This site asks a binder to solve two problems at once. Much of the surface is greasy, built from leucine, valine, cysteine and proline side chains, so it rewards close, well-shaped packing. Running through it are stretches of exposed backbone and a few charged groups, which want polar partners. Too much bulk may not fit, and too little leaves the greasy parts uncovered.

The target is a zinc-finger protein from Geodermatophilus, possibly just one domain of it, and the binder is an antibody Fv. Every structure and every binding result described here comes from a prediction model, not from an experiment.

Target sequence: MSAPTVAATVVAARSRAHGPTTALWHAVSLHRPTAEVDGACELTLCGSLARIDVDQPWPTPARDVCPACVVLTR
Starting binder: VH: QVQLKESGPGLVAPSQSLSITCTVSGFSLSDYVMHWVRQPPGKGLEWLGVILMYDRKHYNSALMSRLSINRDNSKSQVFLKLNSLQTDDTAIYYCARQGLGETIYFDYWGQGTLVTVSA VL: DIQMTQSPASLSASVGETVTITCRASENIRNLLAWYQHKQGKSPQLLVYNADTLYEGVPSRFSGSGSGTQFSLKINSLQPEDFGSYYCQHSYSLPLTFGGGTKLEIK

A model of the two together, with the target as the first chain:
């Protein structure tokens, strides 16, 4: 019997463009209150670094979204 | 230089459990998503599951009831456990590192470890 | 689950020839496809990701193409070290699945 995990809050974070790589929206799993982490740079579910934006919903309606983060949050 | 190395039991009897350890070096395990993949002899590759940062996990539904994946970042180790073994679990087992970025691909794989399930 | 159908299952070719291996997805996977080379007794090696992006260090005689449901890996001017098995893998959804493989043998 698995204990139910307290649902981790998943929030959106924006990566920075680097070279040919464009900025994307990513998912970050949080274990702290969102008010403490807004604007912080965190590891995303795909392993990238991105800046948390608590005002952007996840799943995001934006077009420029990380496919790996979408897959890993379904 | 990134290295992954699997260590497993070799020969295991049916109905027992399989435990495999993937030991990594050349990168911090806490920064990466890790996967397990196997290949039965003479067959193709089969994805088994993934462990994310903060130990979020996804398993192939075909094996979900028998499979667990864990990690210990301080030891640079990822663990695979497969219960209730049958002979068709005979395979080479690989750990694989997900490349950083927007898509899921495996930039480094271990050498693999053969596990034979036989009476 | 998304099924990946590779063709041909086996292929015989000579050094210096150009070969093309195809992979068909059972549904639209955009460009979320990788190609691997797998030689017997060794670990798989990444060749191409995002359908057409060559992984660092992979010889330029390899190229990937396609999107949606149809994908190809082309190997120009085959070398002796290119013989082995090739697999495609999608990353559109979980579970990740691989094509059945193409065994490339020397003629």
């Amino acid at each position: 019997m698995s204990a139910p995990t307290v649902a981790a809050t998943v929030v959106a974070a924006r990566s920075r463009a680097h070279g040919p790589t464009t900025a994307l929206w990513h998912a970050v799993s949080l274990h702290r209150p969102t008010a403490e982490v807004d604007g912080a740079c965190e590891l995303t579910l795909c392993g990238s670094l991105a800046r948390i934006d608590v005002d952007q919903p996840w799943p995001t309606p934006a077009r420029d979204v990380c496919p790996a983060c979408v897959v890993l949050t379904r | 230089q990134v290295q992954l190395k699997e260590s497993g039991p070799g020969l295991v009897a049916p109905s027992q459990s399989l435990s495999i350890t993937c030991t990594v070096s050349g990168f911090s395990l806490s920064d990466y998503v890790m996967h397990w993949v196997r290949q039965p002899p003479g067959k193709g590759l089969e994805w088994l599951g993934v462990i994310l940062m903060y130990d979020r996990k996804h398993y192939n539904s075909a094996l979900m009831s028998r499979l667990s994946i864990n990690r210990d970042n301080s030891k640079s180790q990822v663990f695979l456990k497969l219960n209730s073994l049958q002979t068709d679990d005979t395979a080479i087992y690989y750990c694989a590192r997900q490349g950083l970025g927007e898509t899921i691909y495996f930039d480094y794989w271990g050498q693999g470890t053969l596990v034979t399930v036989s009476a | 689950d998304i099924q990946m159908t590779q063709s041909p299952a086996s292929l015989s070719a000579s050094v210096g020839e150009t070969v093309t291996i195809t992979c068909r997805a059972s549904e639209n996977i955009r460009n979320l496809l990788a190609w691997y080379q797998h030689k017997q007794g060794k670990s798989p090696q990444l060749l191409v990701y995002n359908a057409d992006t060559l992984y660092e260090g992979v010889p330029s005689r390899f190229s990937g193409s396609g999107s949606g449901t149809q994908f190809s890996l082309k190997i120009n001017s085959l070398q002796p070290e290119d013989f082995g098995s090739y697999y495609c893998q999608h990353s559109y959804s979980l579970p990740l699945t691989f094509g059945g493989g193409t065994k490339l043998e020397i003629k």

Numbering runs straight along each chain, so it won't match the usual antibody schemes. In the starting model, VH does most of the work. Leu52, Met53 and Tyr54 in CDR-H2 pack on the target's Leu72, Leu45 and His31, while the side chains of Arg56 and His58 hydrogen-bond to the backbone of Leu72. In CDR-H3, Leu100 packs on Gly47, Ile104 covers Ala68, Val71 and Leu72, and Glu102 pairs backbone to backbone with Ala68. VL adds Leu32 on Pro67 and Leu94 on Val71.

The first variant carries VH Asp31→Arg, in CDR-H1. The aspartate only grazes the target's Leu43 and Gly47. Binding by the Asp31→Arg variant is predicted to surpass that of the starting design, so the swap is kept. Arg31 now packs on Leu43, and nearby VH Tyr54 gains a hydrogen bond to the backbone of Leu43. Arg56 also packs on Leu45, and Thr103 on Pro67. A likely reason is that arginine's long chain can cover a leucine that short, acidic aspartate cannot.

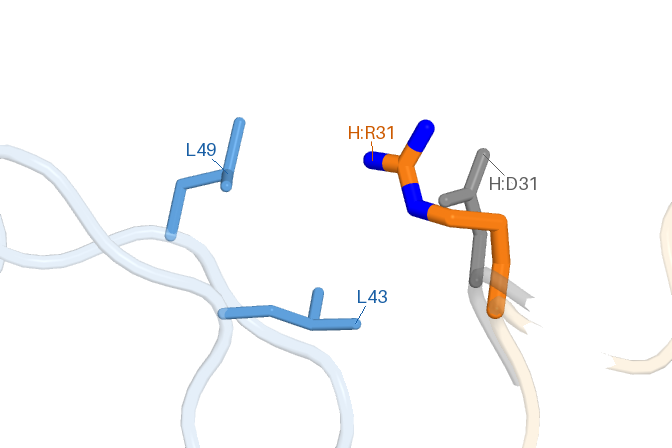
Close-up of VH Asp31→Arg near the target's Leu43 and Leu49, with the old side chain in gray, the new one in orange and the target residues in blue. In every panel, a dashed line is a polar contact in that particular model; the text counts only contacts that most of the models share.

Next comes VH Leu52→Phe, in CDR-H2. Leu52 packs on the target's Leu72. In the model, Leu52→Phe weakens binding to the target, and by a large margin, so leucine stays. The phenylalanine has no reliable placement, which leaves no new contacts to read. Perhaps the rigid aromatic ring is too bulky for this spot.

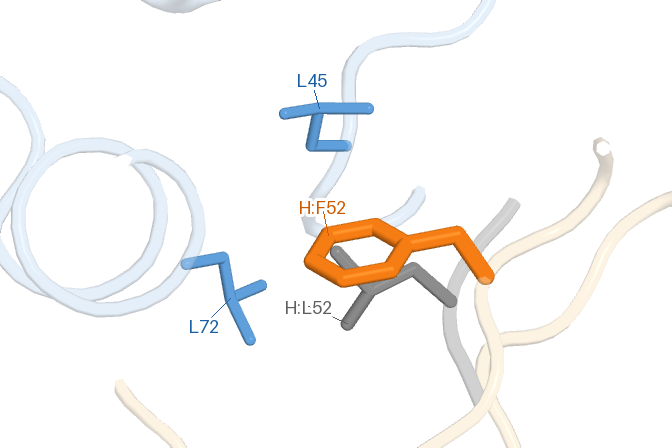
Close-up of VH Leu52→Phe near the target's Leu45 and Leu72.

Another variant makes two swaps in CDR-H2, VH Leu52→Met and Met53→Pro. Before them, Leu52 sits on the target's Leu72, and Met53 packs on Thr44 and Leu45. When both are applied, contact with the target should strengthen, and the pair joins the best design so far. Met52 now reaches Leu45 as well as Leu72, while Pro53 packs on Leu43 and Leu45. Tyr54 trades its hydrogen bond to the backbone of Leu43 for one to Glu42, Glu102 gains packing on Cys66, and His58 loses its packing on Leu72. Methionine's slim, flexible chain probably helps it touch both leucines, but the model doesn't separate the two swaps.

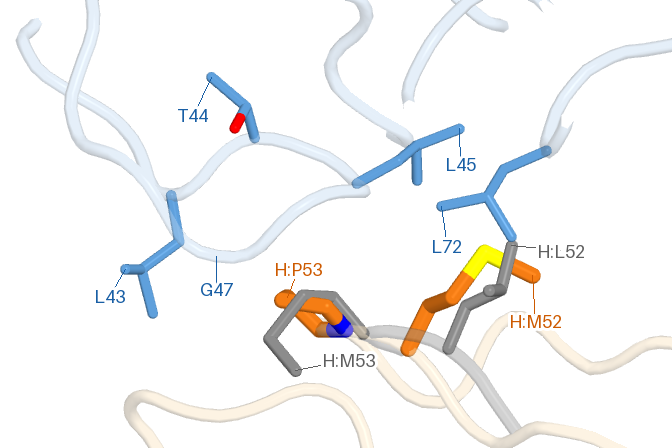
Close-up of VH Leu52→Met and Met53→Pro near the target's Leu43, Thr44, Leu45, Gly47 and Leu72.

Now VH Met52→Tyr is paired with Glu102→Leu in CDR-H3. Met52 spans the target's Leu45 and Leu72. Glu102 packs on Leu24 and Cys66, and its backbone pairs with that of Ala68. These two swaps alter the binder at both loops, and its predicted grip on the target is greatly loosened, so neither is kept. Neither new side chain is placed with any confidence. Tyrosine brings back aromatic bulk at position 52 and leucine removes a charge at 102; either could be the cause.

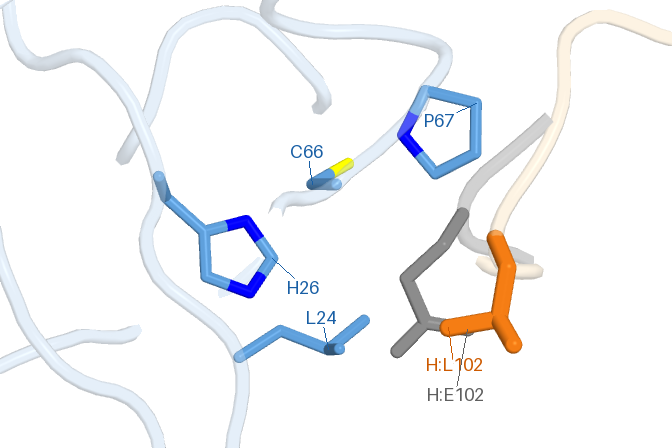
Close-up of VH Glu102→Leu near the target's Leu24, His26, Cys66 and Pro67, with the variant laid onto the earlier design's pose.

Two CDR-H3 swaps follow, VH Leu100→Ser and Glu102→Met. Leu100 packs on the target's Gly47, and Glu102 has the same contacts with Leu24, Cys66 and Ala68 as before. Here the pair is predicted to lower binding severely, and the best design so far is unchanged. Again, the model gives no dependable position for either new residue. Serine gives up most of the greasy surface at 100, and methionine gives up the charge at 102, so the blame can't be assigned to one of them.

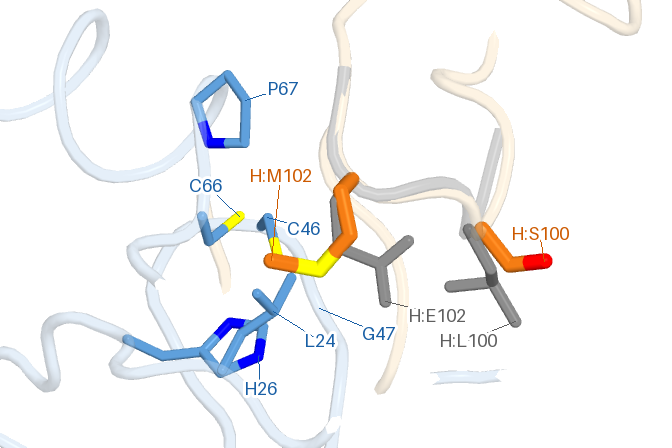
Close-up of VH Leu100→Ser and Glu102→Met near the target's Leu24, His26, Cys46, Gly47, Cys66 and Pro67, with the variant laid onto the earlier design's pose.

The next variant combines VH Met52→Val with VL Leu94→Trp, in CDR-L3. Met52 still bridges the target's Leu45 and Leu72, and VL Leu94 packs on Val71. With both swaps, the overall complex seems far more loosely bound in the prediction, and they are dropped. Trp94 does pack on Val71 and Leu72 and hydrogen-bonds to the backbone of Val71. On the VH side, though, Val52 keeps only Leu45, Pro53 loses both its leucines, and Val33 shifts from Cys46 to Leu72. Valine may simply be too short to span both leucines, although the tryptophan could also have disturbed the fit.

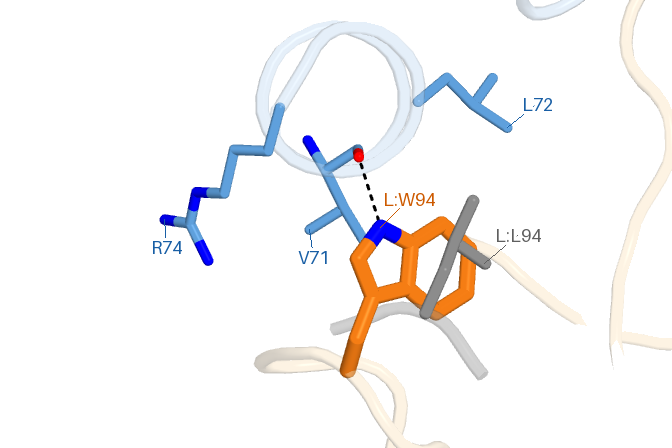
Close-up of VL Leu94→Trp near the target's Val71, Leu72 and Arg74.

Then VH Met52→Leu is tried with VL Tyr92→Asn. Met52 covers the target's Leu45 and Leu72, and Tyr92 uses its own backbone to hydrogen-bond to Arg74. Binding by this double variant is expected to trail that of the best design so far, so both original residues stay. Leu52 still packs on both leucines, and Asn92 keeps the backbone hydrogen bond. The listed contacts therefore don't explain the drop, nor do they show which swap is responsible.

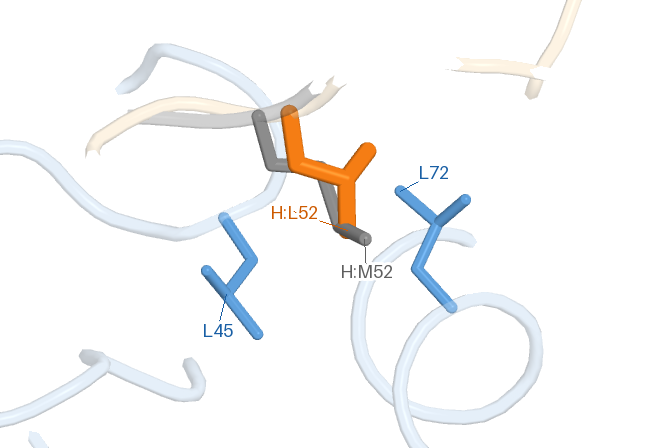
Close-up of VH Met52→Leu near the target's Leu45 and Leu72.

VH Ser30→Thr is a small change in CDR-H1, at a residue that only brushes the target's Leu43. By prediction, Ser30→Thr weakens binding to the target, and serine is retained. Thr30 makes the same faint contact with Leu43, so the contacts offer no reason for the loss.

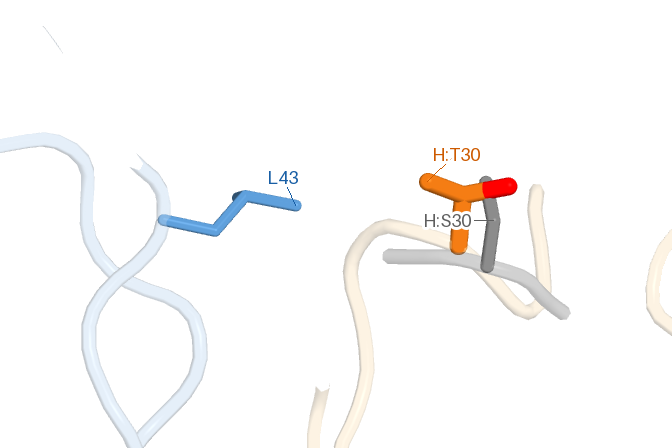
Close-up of VH Ser30→Thr near the target's Leu43.

The following variant joins VH Arg31→Leu with VL Ser93→Trp. In the current model, Arg31 lies lightly against the target's Leu43 and Gly47, while Ser93 skims Val71 and Arg74. When these swaps are applied, contact with the target should weaken overall, so they are not carried forward. That happens even though Leu31 packs on Leu43 and Trp93 packs on Arg74. One possibility is that arginine's charge contributes something at position 31 that leucine can't, but the tryptophan may be at fault instead.

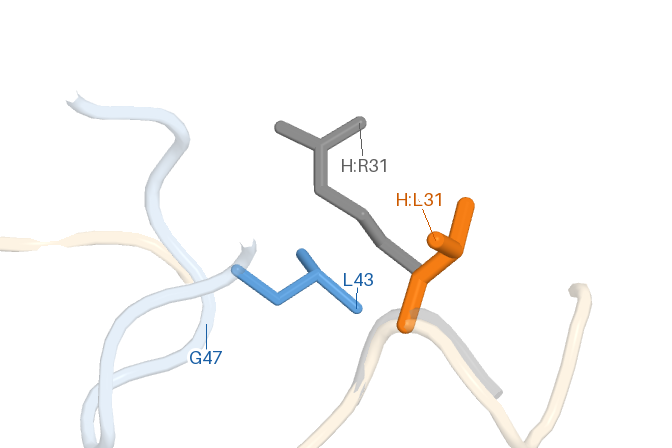
Close-up of VH Arg31→Leu near the target's Leu43 and Gly47.

VH Glu102→Asp is tested alone. The glutamate packs on the target's Leu24 and Cys66 and shares the backbone pairing with Ala68. The binder is altered by a single methylene group, and its grip on the target is thereby tightened, according to the model. Aspartate becomes part of the best design so far. Asp102 repeats every one of those contacts, so they don't account for the gain. A shorter side chain that keeps its negative charge may just fit more comfortably.

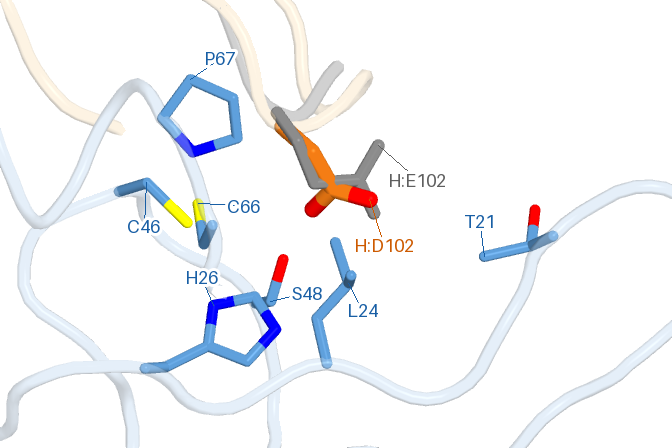
Close-up of VH Glu102→Asp near the target's Thr21, Leu24, His26, Cys46, Ser48, Cys66 and Pro67.

Next, VH His58→Arg is combined with VL Ser93→Arg. At this stage, His58 merely grazes the target's Arg74, and Ser93 does little more than touch Val71. Here the two swaps together are predicted to raise binding, and both are carried forward. The side chain of Arg58 hydrogen-bonds to the backbone of Leu72 and Arg74, while VL Arg93 touches Val71 as lightly as serine did. The longer, polar reach of Arg58 is the likelier source of the gain, though the swaps weren't separated.

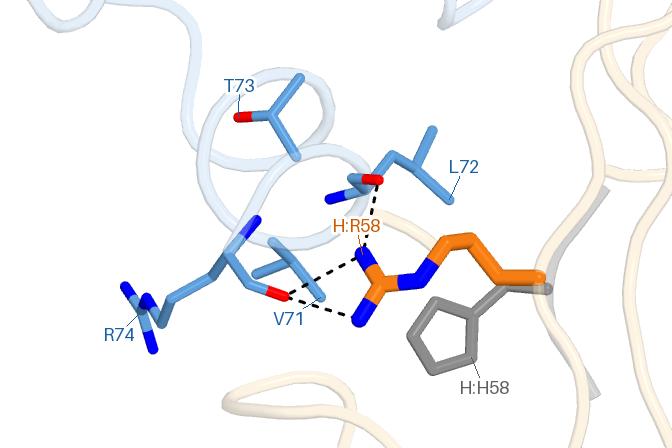
Close-up of VH His58→Arg near the target's Val71, Leu72, Thr73 and Arg74.

VH Ser30→Ala returns to the CDR-H1 residue that only brushes the target's Leu43. With Ser30→Ala, the overall complex seems about as tightly bound in the prediction, so serine stays. Ala30 has the same slight contact, which suggests that the serine hydroxyl adds little here.

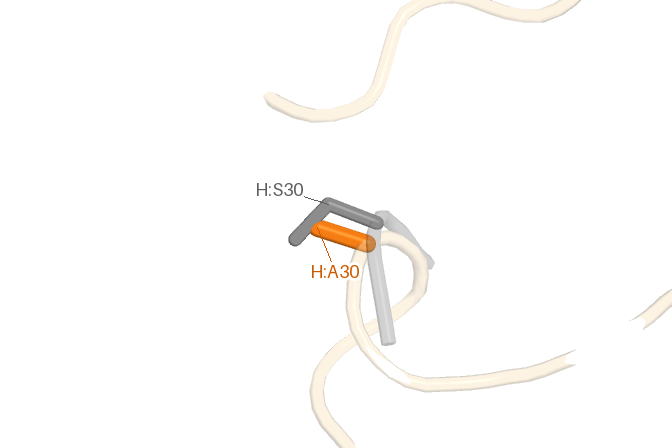
Close-up of VH Ser30→Ala, with no target residue close enough to be drawn.

VH Val50→Gly, in CDR-H2, removes a side chain that packs on the target's Leu72. Binding by this variant is predicted to resemble that of the best design so far, and valine is kept. Gly50 has no steady contact with the target. Other VH residues also hold Leu72, which may be why the loss costs so little.

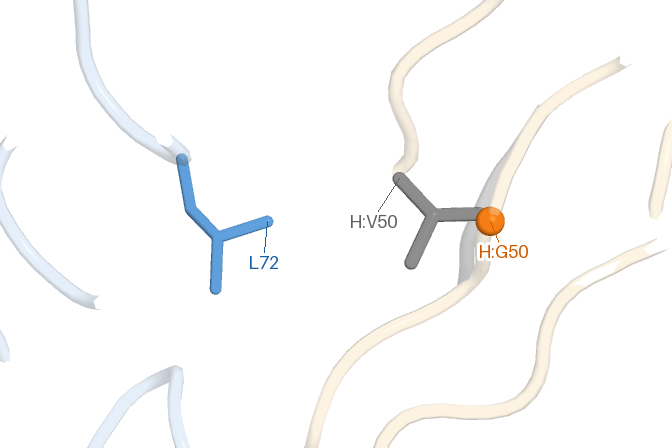
Close-up of VH Val50→Gly near the target's Leu72.

Another double variant has VH Arg56→Phe in CDR-H2 and Gln98→Lys in CDR-H3. The side chain of Arg56 hydrogen-bonds to the backbone of the target's Ala8 and packs on Leu45; Gln98 just touches Cys46, Ala68 and Leu72. Together, the swaps leave predicted binding to the target about unchanged, so they are not adopted. Phe56 packs on Val6, Val10, Ser29 and Leu45, while Lys98 packs on Cys46 and hydrogen-bonds to its backbone. Tyr54 also gains packing on Glu42 and Asp102 on Cys66, but Val50 loses Leu72. Greasy contact may be standing in for the lost hydrogen bond at 56.

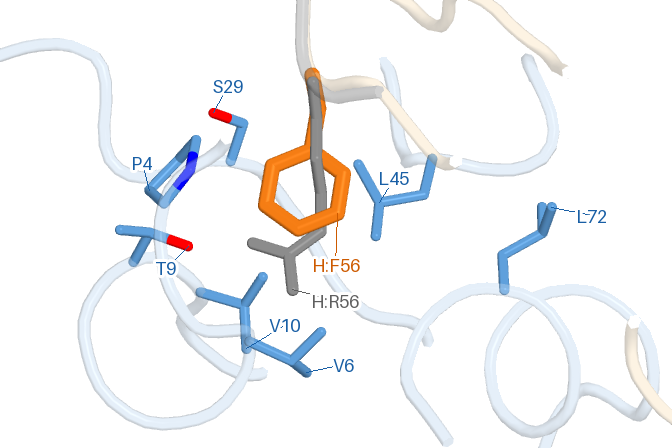
Close-up of VH Arg56→Phe near the target's Pro4, Val6, Thr9, Val10, Ser29, Leu45 and Leu72.

VH Arg56→Phe also appears with Ser30→Ala. As before, Arg56 holds the backbone of the target's Ala8 and packs on Leu45, and Ser30 only brushes Leu43. When both swaps are applied, contact with the target should persist at about the same strength, and the best design so far stands. Phe56 packs on Val10, Ser29 and Leu45, and Ala30 still just touches Leu43. Here too, aromatic packing plausibly offsets the polar contact that is lost.

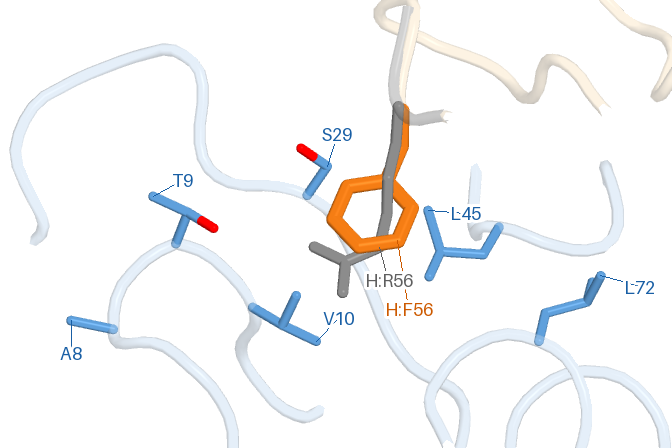
Close-up of VH Arg56→Phe near the target's Ala8, Thr9, Val10, Ser29, Leu45 and Leu72.

The overall best is therefore the design carrying VH Asp31→Arg, Leu52→Met, Met53→Pro, His58→Arg and Glu102→Asp, plus VL Ser93→Arg. It is predicted to bind far better than the starting design, with a confidently modelled interface.

Final design: VH: QVQLKESGPGLVAPSQSLSITCTVSGFSLSRYVMHWVRQPPGKGLEWLGVIMPYDRKRYNSALMSRLSINRDNSKSQVFLKLNSLQTDDTAIYYCARQGLGDTIYFDYWGQGTLVTVSA VL: DIQMTQSPASLSASVGETVTITCRASENIRNLLAWYQHKQGKSPQLLVYNADTLYEGVPSRFSGSGSGTQFSLKINSLQPEDFGSYYCQHSYRLPLTFGGGTKLEIK

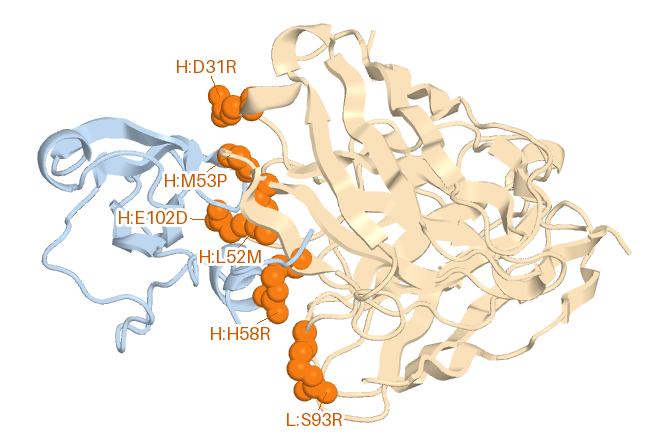
The whole final complex, with the target in pale blue, the binder in pale orange and the side chains that differ from the start shown as orange spheres.

So what does this target want? The predictions favor a VH-led interface. At VH 52, they favor a slim, flexible, greasy side chain that spans the target's Leu45 and Leu72. Phenylalanine fails there on its own, while tyrosine, valine and leucine do worse only in company with other swaps. Proline at 53 suits Leu43 and Leu45, but was tested only alongside Met52. Arginine is favored at 31, beside Leu43, and probably at 58, where it can hold the backbone of Leu72 and Arg74. At 102, keep a short acid; the uncharged replacements came with other swaps, so the warning against them is strong but not isolated. Tyr54 and Ile104 are worth keeping for their contacts, with Tyr54 reaching His31, Leu43 and Glu42, and Ile104 covering Ala68, Val71 and Leu72, though neither was varied. Position 56 seems to accept either arginine or phenylalanine. Position 50 tolerates glycine, and position 30 tolerates alanine but not threonine. In VL, Leu94 on Val71 and the backbone of Tyr92 on Arg74 give modest support. Above all, avoid judging a swap by added contacts alone, since several variants here gain packing and are still predicted to bind worse.